Mutating a minibinder against a flavodoxin-like fold protein

The target was a flavodoxin-like fold domain-containing protein from Flavobacteriales.

Target sequence: MLHSSTLFIAGNPHADTSAFIHDLQPIIRALDIDWMALSDESSGGNFNVPALQEKLSQPTNIVLHFPLYWYSPPALVKHWLDSILTPGWAFPSTTSRLRGKSLILSITTGAPLDSFQPDGANGATLEALLLPLKRTALYCGMNWGGIVASQWNSSDSENAALSTTTKRHSDDLVARITAQG

Starting binder sequence: SKREEIEELYRGFRERYREAARDVGRNYRSFVSGGESPEEAARRARKVMRLVDEILLERFLKQVEAVLAR

In silico complex, binder last:
């Protein structure tokens, strides 16, 4: 496969205090994947929409990362989507600037991954919980690249477990990115 | 020439390594200022840098193999 460009978007409201993101960032950059943190792009609750739309127009693959908050993306991610997916730019799908790009979700959960099942403690799969993001991607003409998830608890910032988890997570992301196309 | 291509690949590998080291250094300072012991933060930084080094070396060697195969 020819080298496709990828943008990794960290949607953590507090990316500057996330050990997972801090460990993952140098790994992602070593993989020659571009990096952006939404918390760096928001000032006073505002995004520079034209500038961010230009960044989104460049890559073939978009990886949107966030911790799962209340079975959903954090408010920062939703606000960003509401701001950036404008008429004439993101839809209709036939003329969308996102047409043909892949969206991959990169998720962390506080709870064990196997608890996200209909008969598990969290009562639904991650796929079911994040269906609105899949529908958003499809509506904007994108391909759905699936979900990469890892359990991460901020109280478990012990370096041995964190490094193993972030390596596995990055390998899974590379596999998803490689599968697009 | 192939030698010139490989030298350029090596310079790129070195530059990406330096970029990652700067990231890890910034993260180290953030963790220590947030209350992590300097010793634990340093061990974490070393583990991440070893992983980065493995990734960059693997990519560099694949790129060199591709040049040599032409």
């Amino acid at each position: 496969m020819l080298h496709s460009s990828t943008l990794f978007i960290a949607g953590n409201p507090h990316a500057d205090t996330s050990a997972f993101i801090h460990d993952l960032q140098p790994i992602i950059r070593a993989l020659d994947i571009d990096w952006m943190a939404l918390s760096d792009e928001s000032s006073g609750g505002n995004f520079n929409v034209p500038a961010l739309q230009e960044k989104l127009s460049q890559p073939t693959n978009i990886v949107l990362h966030f911790p799962l908050y209340w079975y959903s993306p954090p408010a920062l991610v939703k606000h960003w989507l509401d701001s950036i997916l404008t008429p004439g730019w993101a839809f209709p799908s036939t003329t969308s600037r996102l047409r043909g790009k892949s969206l991959i979700l990169s998720i962390t959960t506080g709870a064990p991954l196997d608890s996200f099942q209909p008969d598990g403690a969290n009562g639904a799969t991650l796929e079911a919980l994040l269906l609105p993001l899949k529908r958003t991607a499809l509506y904007c003409g994108m391909n759905w690249g699936g979900i990469v998830a890892s359990q991460w608890n901020s109280s478990d910032s012990e370096n041995a477990a964190l490094s193993t988890t972030t390596k596995r997570h990055s390998d899974d992301l590379v596999a998803r990115i490689t599968a697009q196309g | 020439s192939k030698r010139e291509e490989i030298e350029e690949l090596y310079r790129g590998f070195r530059e990406r390594y330096r970029e990652a080291a700067r990231d890890v250094g910034r993260n180290y300072r953030s963790f220590v200022s947030g209350g992590e012991s300097p010793e634990e933060a340093a061990r974490r930084a070393r583990k991440v840098m070893r992983l980065v080094d493995e990734i960059l070396l693997e990519r560099f060697l694949k790129q060199v193999e591709a040049v040599l195969a032409r």

All structures and binding outcomes described here came from computation, and none was measured.

Design 1. Asn27Phe, in the binder's first helix, was predicted to be neutral. Asn27 had rested against the target's His22 and hydrogen-bonded to it, including to its backbone. Phenylalanine kept the contact but could not form those bonds, so the ring may have made up for their loss. The starting sequence remained the baseline.

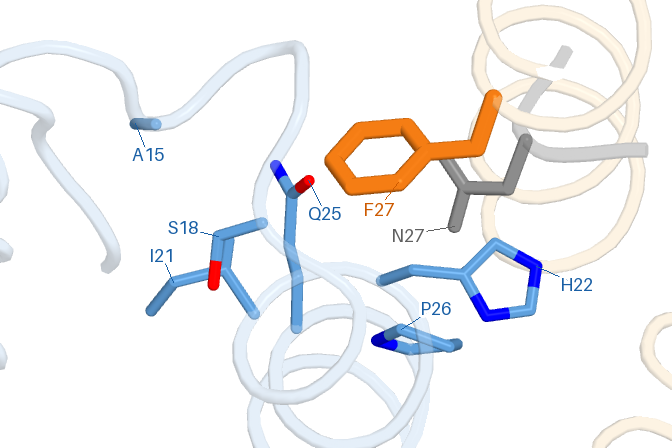
Asn27Phe near the target's His22, Gln25 and Pro26, with the old side chain gray, the new one orange and target residues blue. Here and below, any dashes link polar atoms that lie close in one sampled model; a bond that most other predictions lack is treated as absent in the text.

Design 2. Leu51Phe, in the second helix, was predicted to boost binding greatly. Leucine had touched the target's Ile27 and Lys167, whereas phenylalanine lay against Ser163 and Lys167. The larger, flat side chain probably covered this surface more fully. Elsewhere, the binder's Arg16 gained contact with target Asp32 and a hydrogen bond to the backbone of target Arg29, while binder Lys47 bonded to target Thr164. This became the baseline.

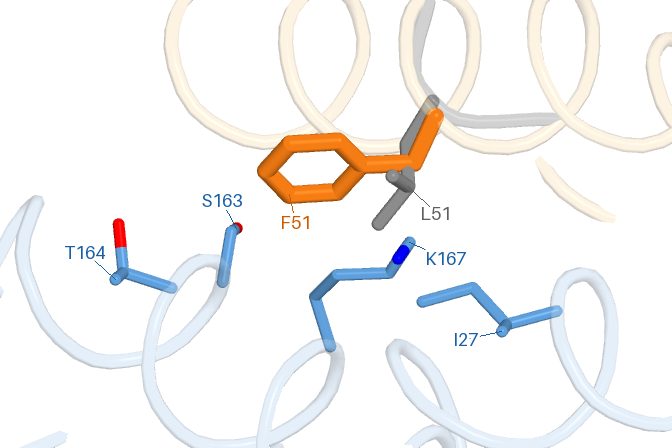
Leu51Phe with the target's Ile27, Ser163, Thr164 and Lys167.

Design 3. Phe31Leu, in the first helix, was computed to be favorable. Both side chains met the target's Ala19 and His22. The smaller leucine may have fitted more comfortably, since binder Asn27, a turn away, gained a hydrogen bond to target Gln25, although binder Arg16 lost contacts with target Ala30 and Asp32. Leu31 was carried forward.

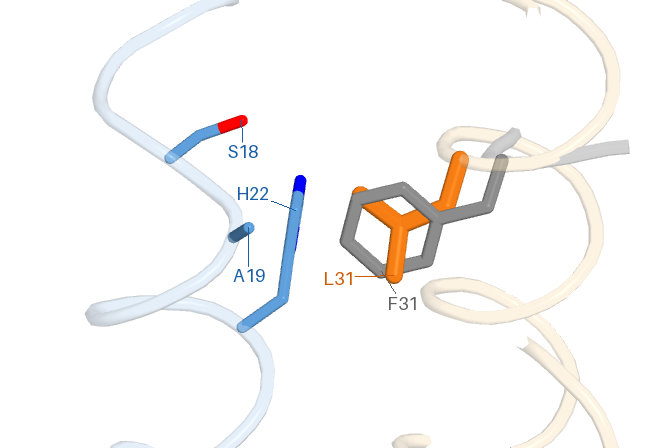
Phe31Leu beside the target's Ser18, Ala19 and His22.

Design 4. Arg22Ala, Gly34Asn and Lys47Leu together were predicted to be neutral. In the first helix, position 22 had no lasting target contact in either form, and the new Asn34 only grazed the target's Asp16 and Thr17. In the second, Leu47 preserved lysine's contact with target Ser163 but gave up its hydrogen bond to Thr164. None of these mutations was kept.

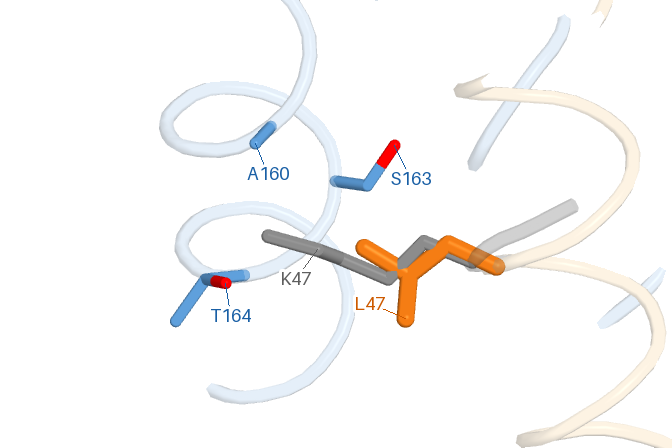
Lys47Leu with the target's Ala160, Ser163 and Thr164.

Design 5. Lys47Asn made no appreciable difference in the calculation. Asparagine likewise stayed against the target's Ser163 without bonding to Thr164, while the binder's Arg16 and Arg44 picked up contacts with target Ala30 and Ala19, respectively. Lysine's charge and hydrogen bond therefore seemed dispensable. The baseline stood.

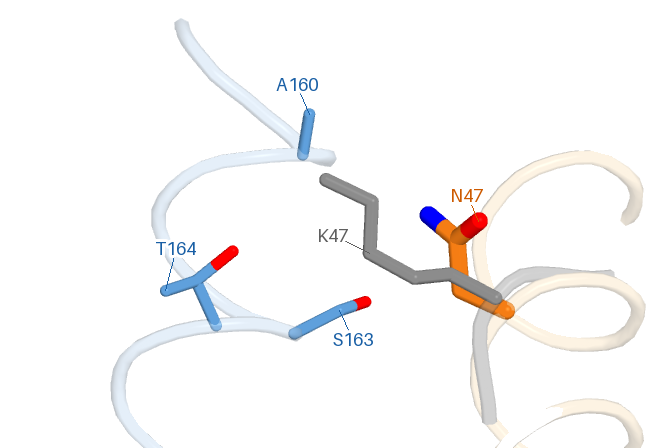
Lys47Asn near the target's Ala160, Ser163 and Thr164.

Design 6. Ala20Thr, in the first helix, was computed to be neutral. Alanine had made no steady contact, whereas the larger threonine reached the target's Arg29 and Ala30. Binder Asp23 also gained a hydrogen bond to target Gln25, and target Asp32 exchanged a contact with binder Arg59 for one with Arg16. The added contacts brought no net benefit, and Ala20 stayed.

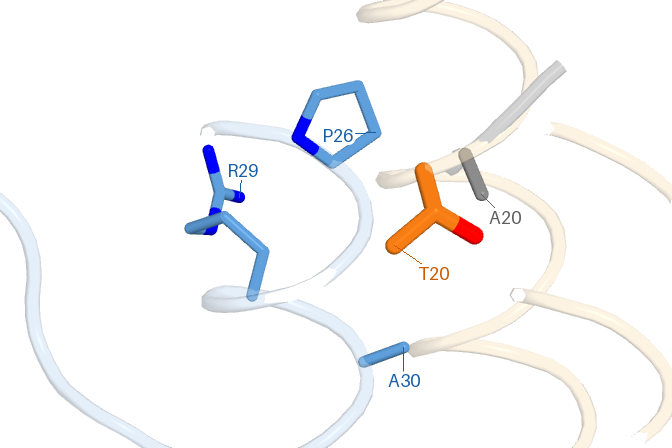
Ala20Thr with the target's Pro26, Arg29 and Ala30.

Design 7. The combination of Asn27Leu, Leu31Thr and Val48Tyr was strongly disfavored by the calculation. In the baseline, Asn27 had bonded to the target's His22 and Gln25, Leu31 had covered Ala19 and His22, and Val48, in the second helix, had sat against target Asp23 and Pro26. The mutant could not be placed reliably on the target, so its contacts were unknown. Tyrosine may have crowded a site suited to valine, but the changes at 27 and 31 could also have been responsible. All were discarded.

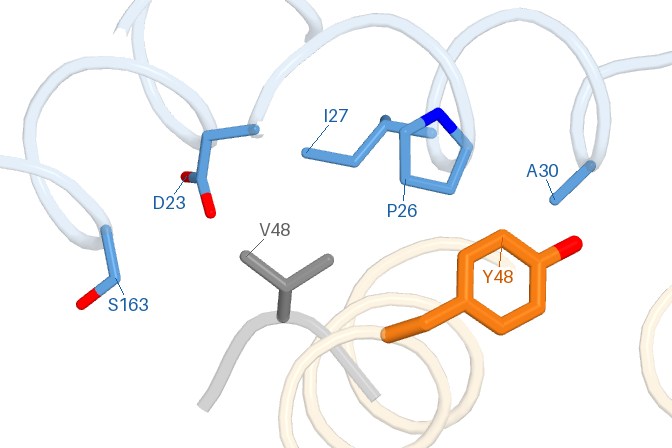
Val48Tyr with the target's Asp23, Pro26, Ile27, Ala30 and Ser163.

Design 8. Glu36Met, Glu40Val and Lys47Leu were jointly predicted to be beneficial. In the loop between the helices, Glu36 had lacked a steady partner, and methionine brushed the target's Ala19, Ser157 and Glu158. In the second helix, Glu40 had touched target Asn159 and bonded to the backbone of Ala160; valine leaned on Glu158 instead. Leu47 again kept the contact with target Ser163 and lost the bond to Thr164. New hydrogen bonds joined binder Arg44 to the backbone of target Ser157, and binder Asp23 to target Gln25. Removing glutamates near the target's acidic Asp156 and Glu158 may have eased repulsion, though no mutation was tested alone. All three entered the baseline.

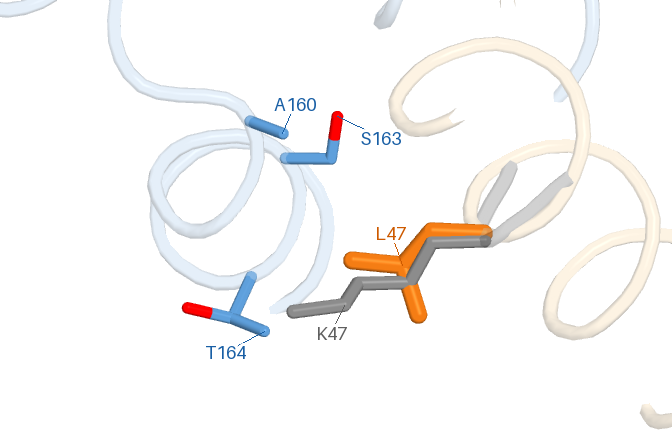
Lys47Leu alongside the target's Ala160, Ser163 and Thr164.

Design 9. Leu56Met, in the second helix, was predicted to diminish binding. Methionine touched the target's Ala30 just as leucine had, and binder Arg59 gained contact with target Leu31. However, binder Arg16 lost its salt bridge to target Asp32 and its bond to the Arg29 backbone, and binder Asp23 lost its bond to target Gln25. The branched leucine perhaps supported this arrangement better than a flexible methionine. Leu56 was retained.

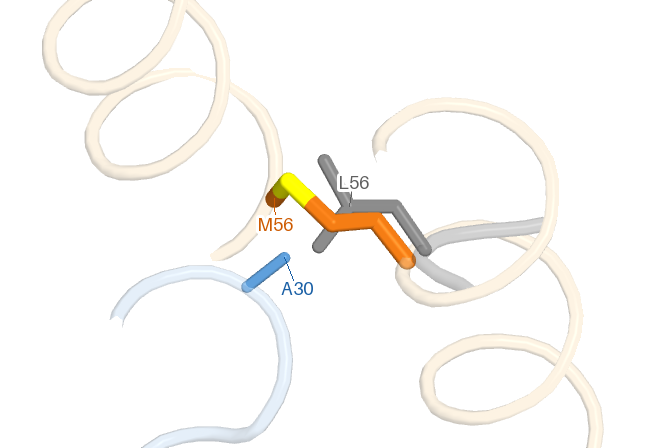
Leu56Met next to the target's Ala30.

Design 10. Arg46Ala, in the second helix, left predicted binding essentially unchanged. Neither residue engaged the target steadily, which probably explained why a long, charged side chain could be removed without cost. The mutation was not adopted.

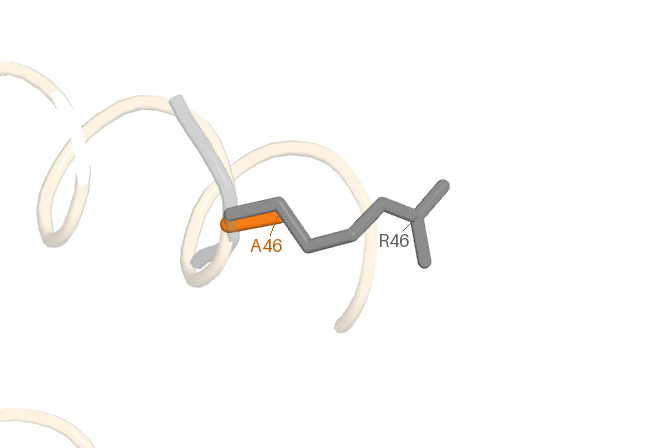
Arg46Ala, with no target residue close enough to be drawn.

Design 11. Ala20Thr, now made on the newer baseline, was again predicted to be neutral. Threonine once more reached the target's Arg29 and Ala30 where alanine had no steady contact, and binder Arg59 came to touch target Leu31. This site apparently tolerated a little more bulk without rewarding it, and alanine remained.

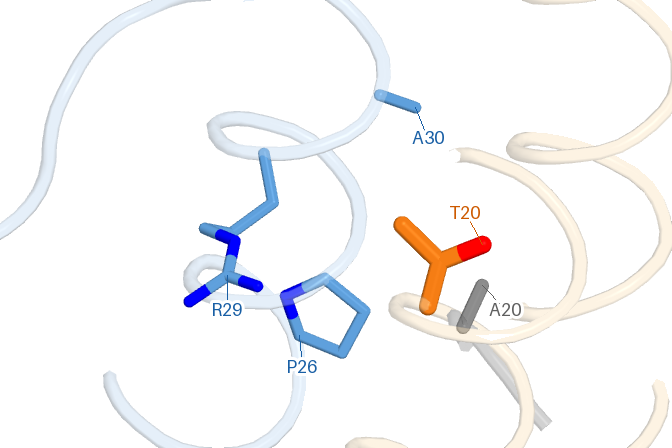
Ala20Thr beside the target's Pro26, Arg29 and Ala30.

Design 12. The calculation was indifferent to Leu61Arg, late in the second helix. Neither leucine nor arginine held a contact with the target, so the new positive charge presumably had nothing to pair with. The baseline was unchanged.

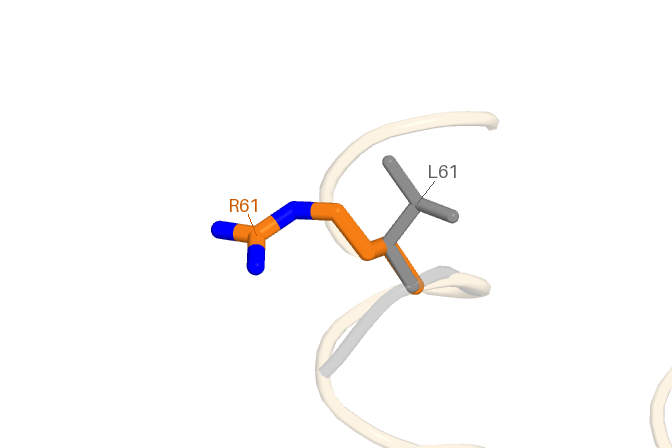
Leu61Arg, with no target residue within drawing range.

Design 13. Asn27Phe, Arg59Ile and Phe60Leu were together computed to be highly unfavorable. Phe27 lay against the target's His22, Gln25 and Pro26 but gave up asparagine's hydrogen bonds, and binder Asp23 lost hold of Gln25. In the second helix, Arg59 had formed a salt bridge with target Asp32 and bonded to the backbone of Ala30; isoleucine only skimmed Met1 and Ala30. Position 60 had no steady contact either way. Since Asn27Phe alone had been neutral, the loss of Arg59 was a likely cause, although that earlier test used a different baseline. The set was dropped.

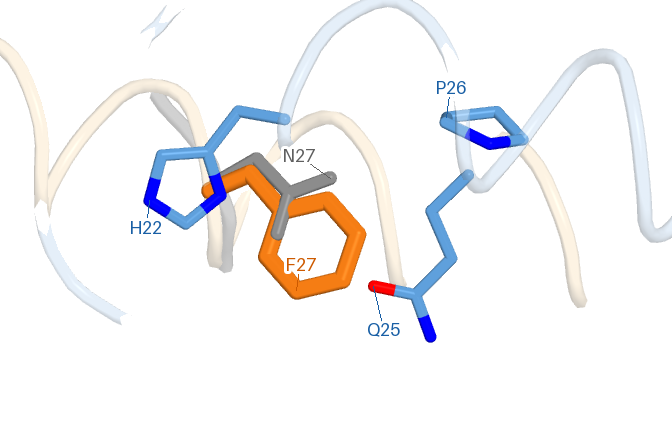
Asn27Phe with the target's His22, Gln25 and Pro26.

Design 14. Arg16Ile, Arg43Tyr and Arg59Trp were predicted to be severely deleterious as a group. Arg16, in the first helix, had bonded to the backbone of the target's Arg29 and Ala30 and formed a salt bridge with Asp32; isoleucine merely touched Arg29. Trp59 met target Met1 and Leu2 in place of arginine's bonds to Ala30 and Asp32. Tyr43, in the second helix, kept arginine's contact with target Ala160. Arginine suits an acidic residue beside the exposed carbonyls at a helix end, so losing it at both 16 and 59 plausibly did the damage, though the effects were not separated. The arginines stayed.

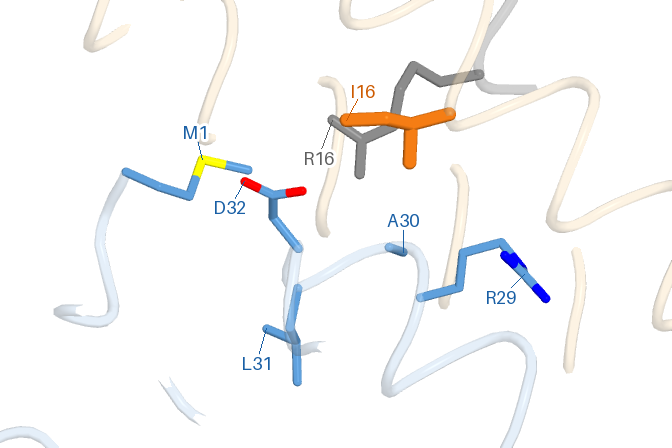
Arg16Ile near the target's Arg29, Ala30, Leu31 and Asp32.

Design 15. Gln63Arg, late in the second helix, was computed to be neutral. Glutamine had no steady partner, while arginine formed a salt bridge with the target's Asp32. That aspartate was already paired with the binder's Arg16 and Arg59, so another charge may have had little to add. Gln63 was kept.

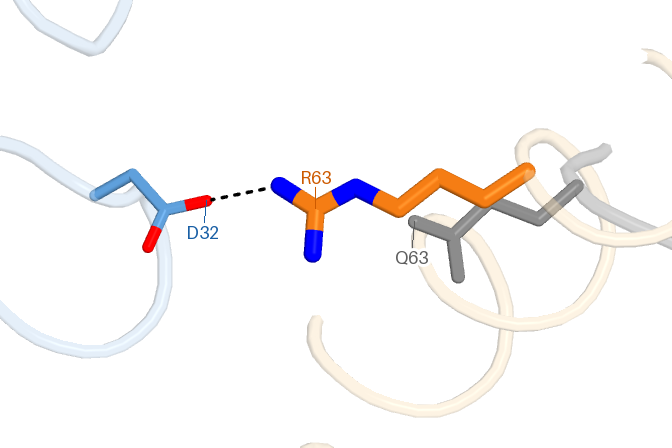
Gln63Arg with the target's Asp32.

The best binder overall was design 8, which carried Phe31Leu, Glu36Met, Glu40Val, Lys47Leu and Leu51Phe. Its interface was modelled with confidence, and it was predicted to bind far better than the starting sequence.

Final binder sequence: SKREEIEELYRGFRERYREAARDVGRNYRSLVSGGMSPEVAARRARLVMRFVDEILLERFLKQVEAVLAR

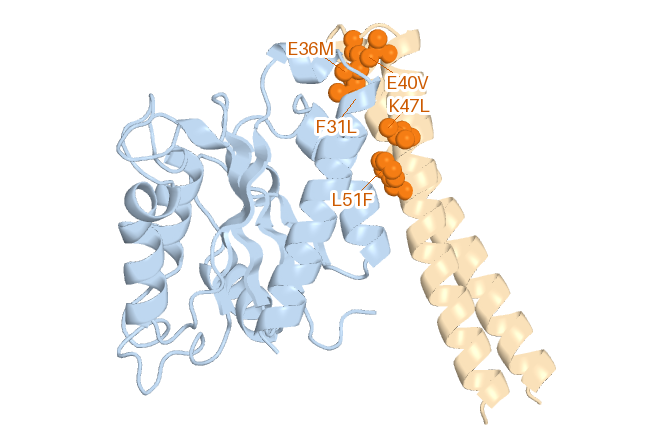
The whole final complex, with the target pale blue, the binder pale orange and side chains that differ from the start as orange spheres.

For this target, the predictions favored a nonpolar core along the helix running from Ala19 to Leu31. The binder's Val24, Val48, Val52, Ile55 and Leu56 covered the target's Pro26, Ile27, Ala30 and Leu31. Size and shape mattered: the calculation preferred phenylalanine at binder position 51, against target Ile27, Ser163, Thr164 and Lys167, but leucine at position 31, against Ala19 and His22.

Around that core, the favored design matched the target's polar groups. Binder Arg16 and Arg59 held target Asp32 and the nearby backbone, binder Asp23 paired with target Arg29, and binder Arg44 with target Asp23. Binder Asn27 bonded to His22 and Gln25, although phenylalanine was tolerated there in the starting sequence. Nonpolar residues at binder positions 36, 40 and 47 were favored as a set, facing the target's Ser157 to Ser163 stretch.

The predictions argued against methionine at binder position 56, against combinations that made Arg16 or Arg59 hydrophobic, and against changing 27, 31 and 48 together to leucine, threonine and tyrosine. They gave no reward for extra contacts from positions 20 and 63, or for the mutations at 46 and 61, away from the interface.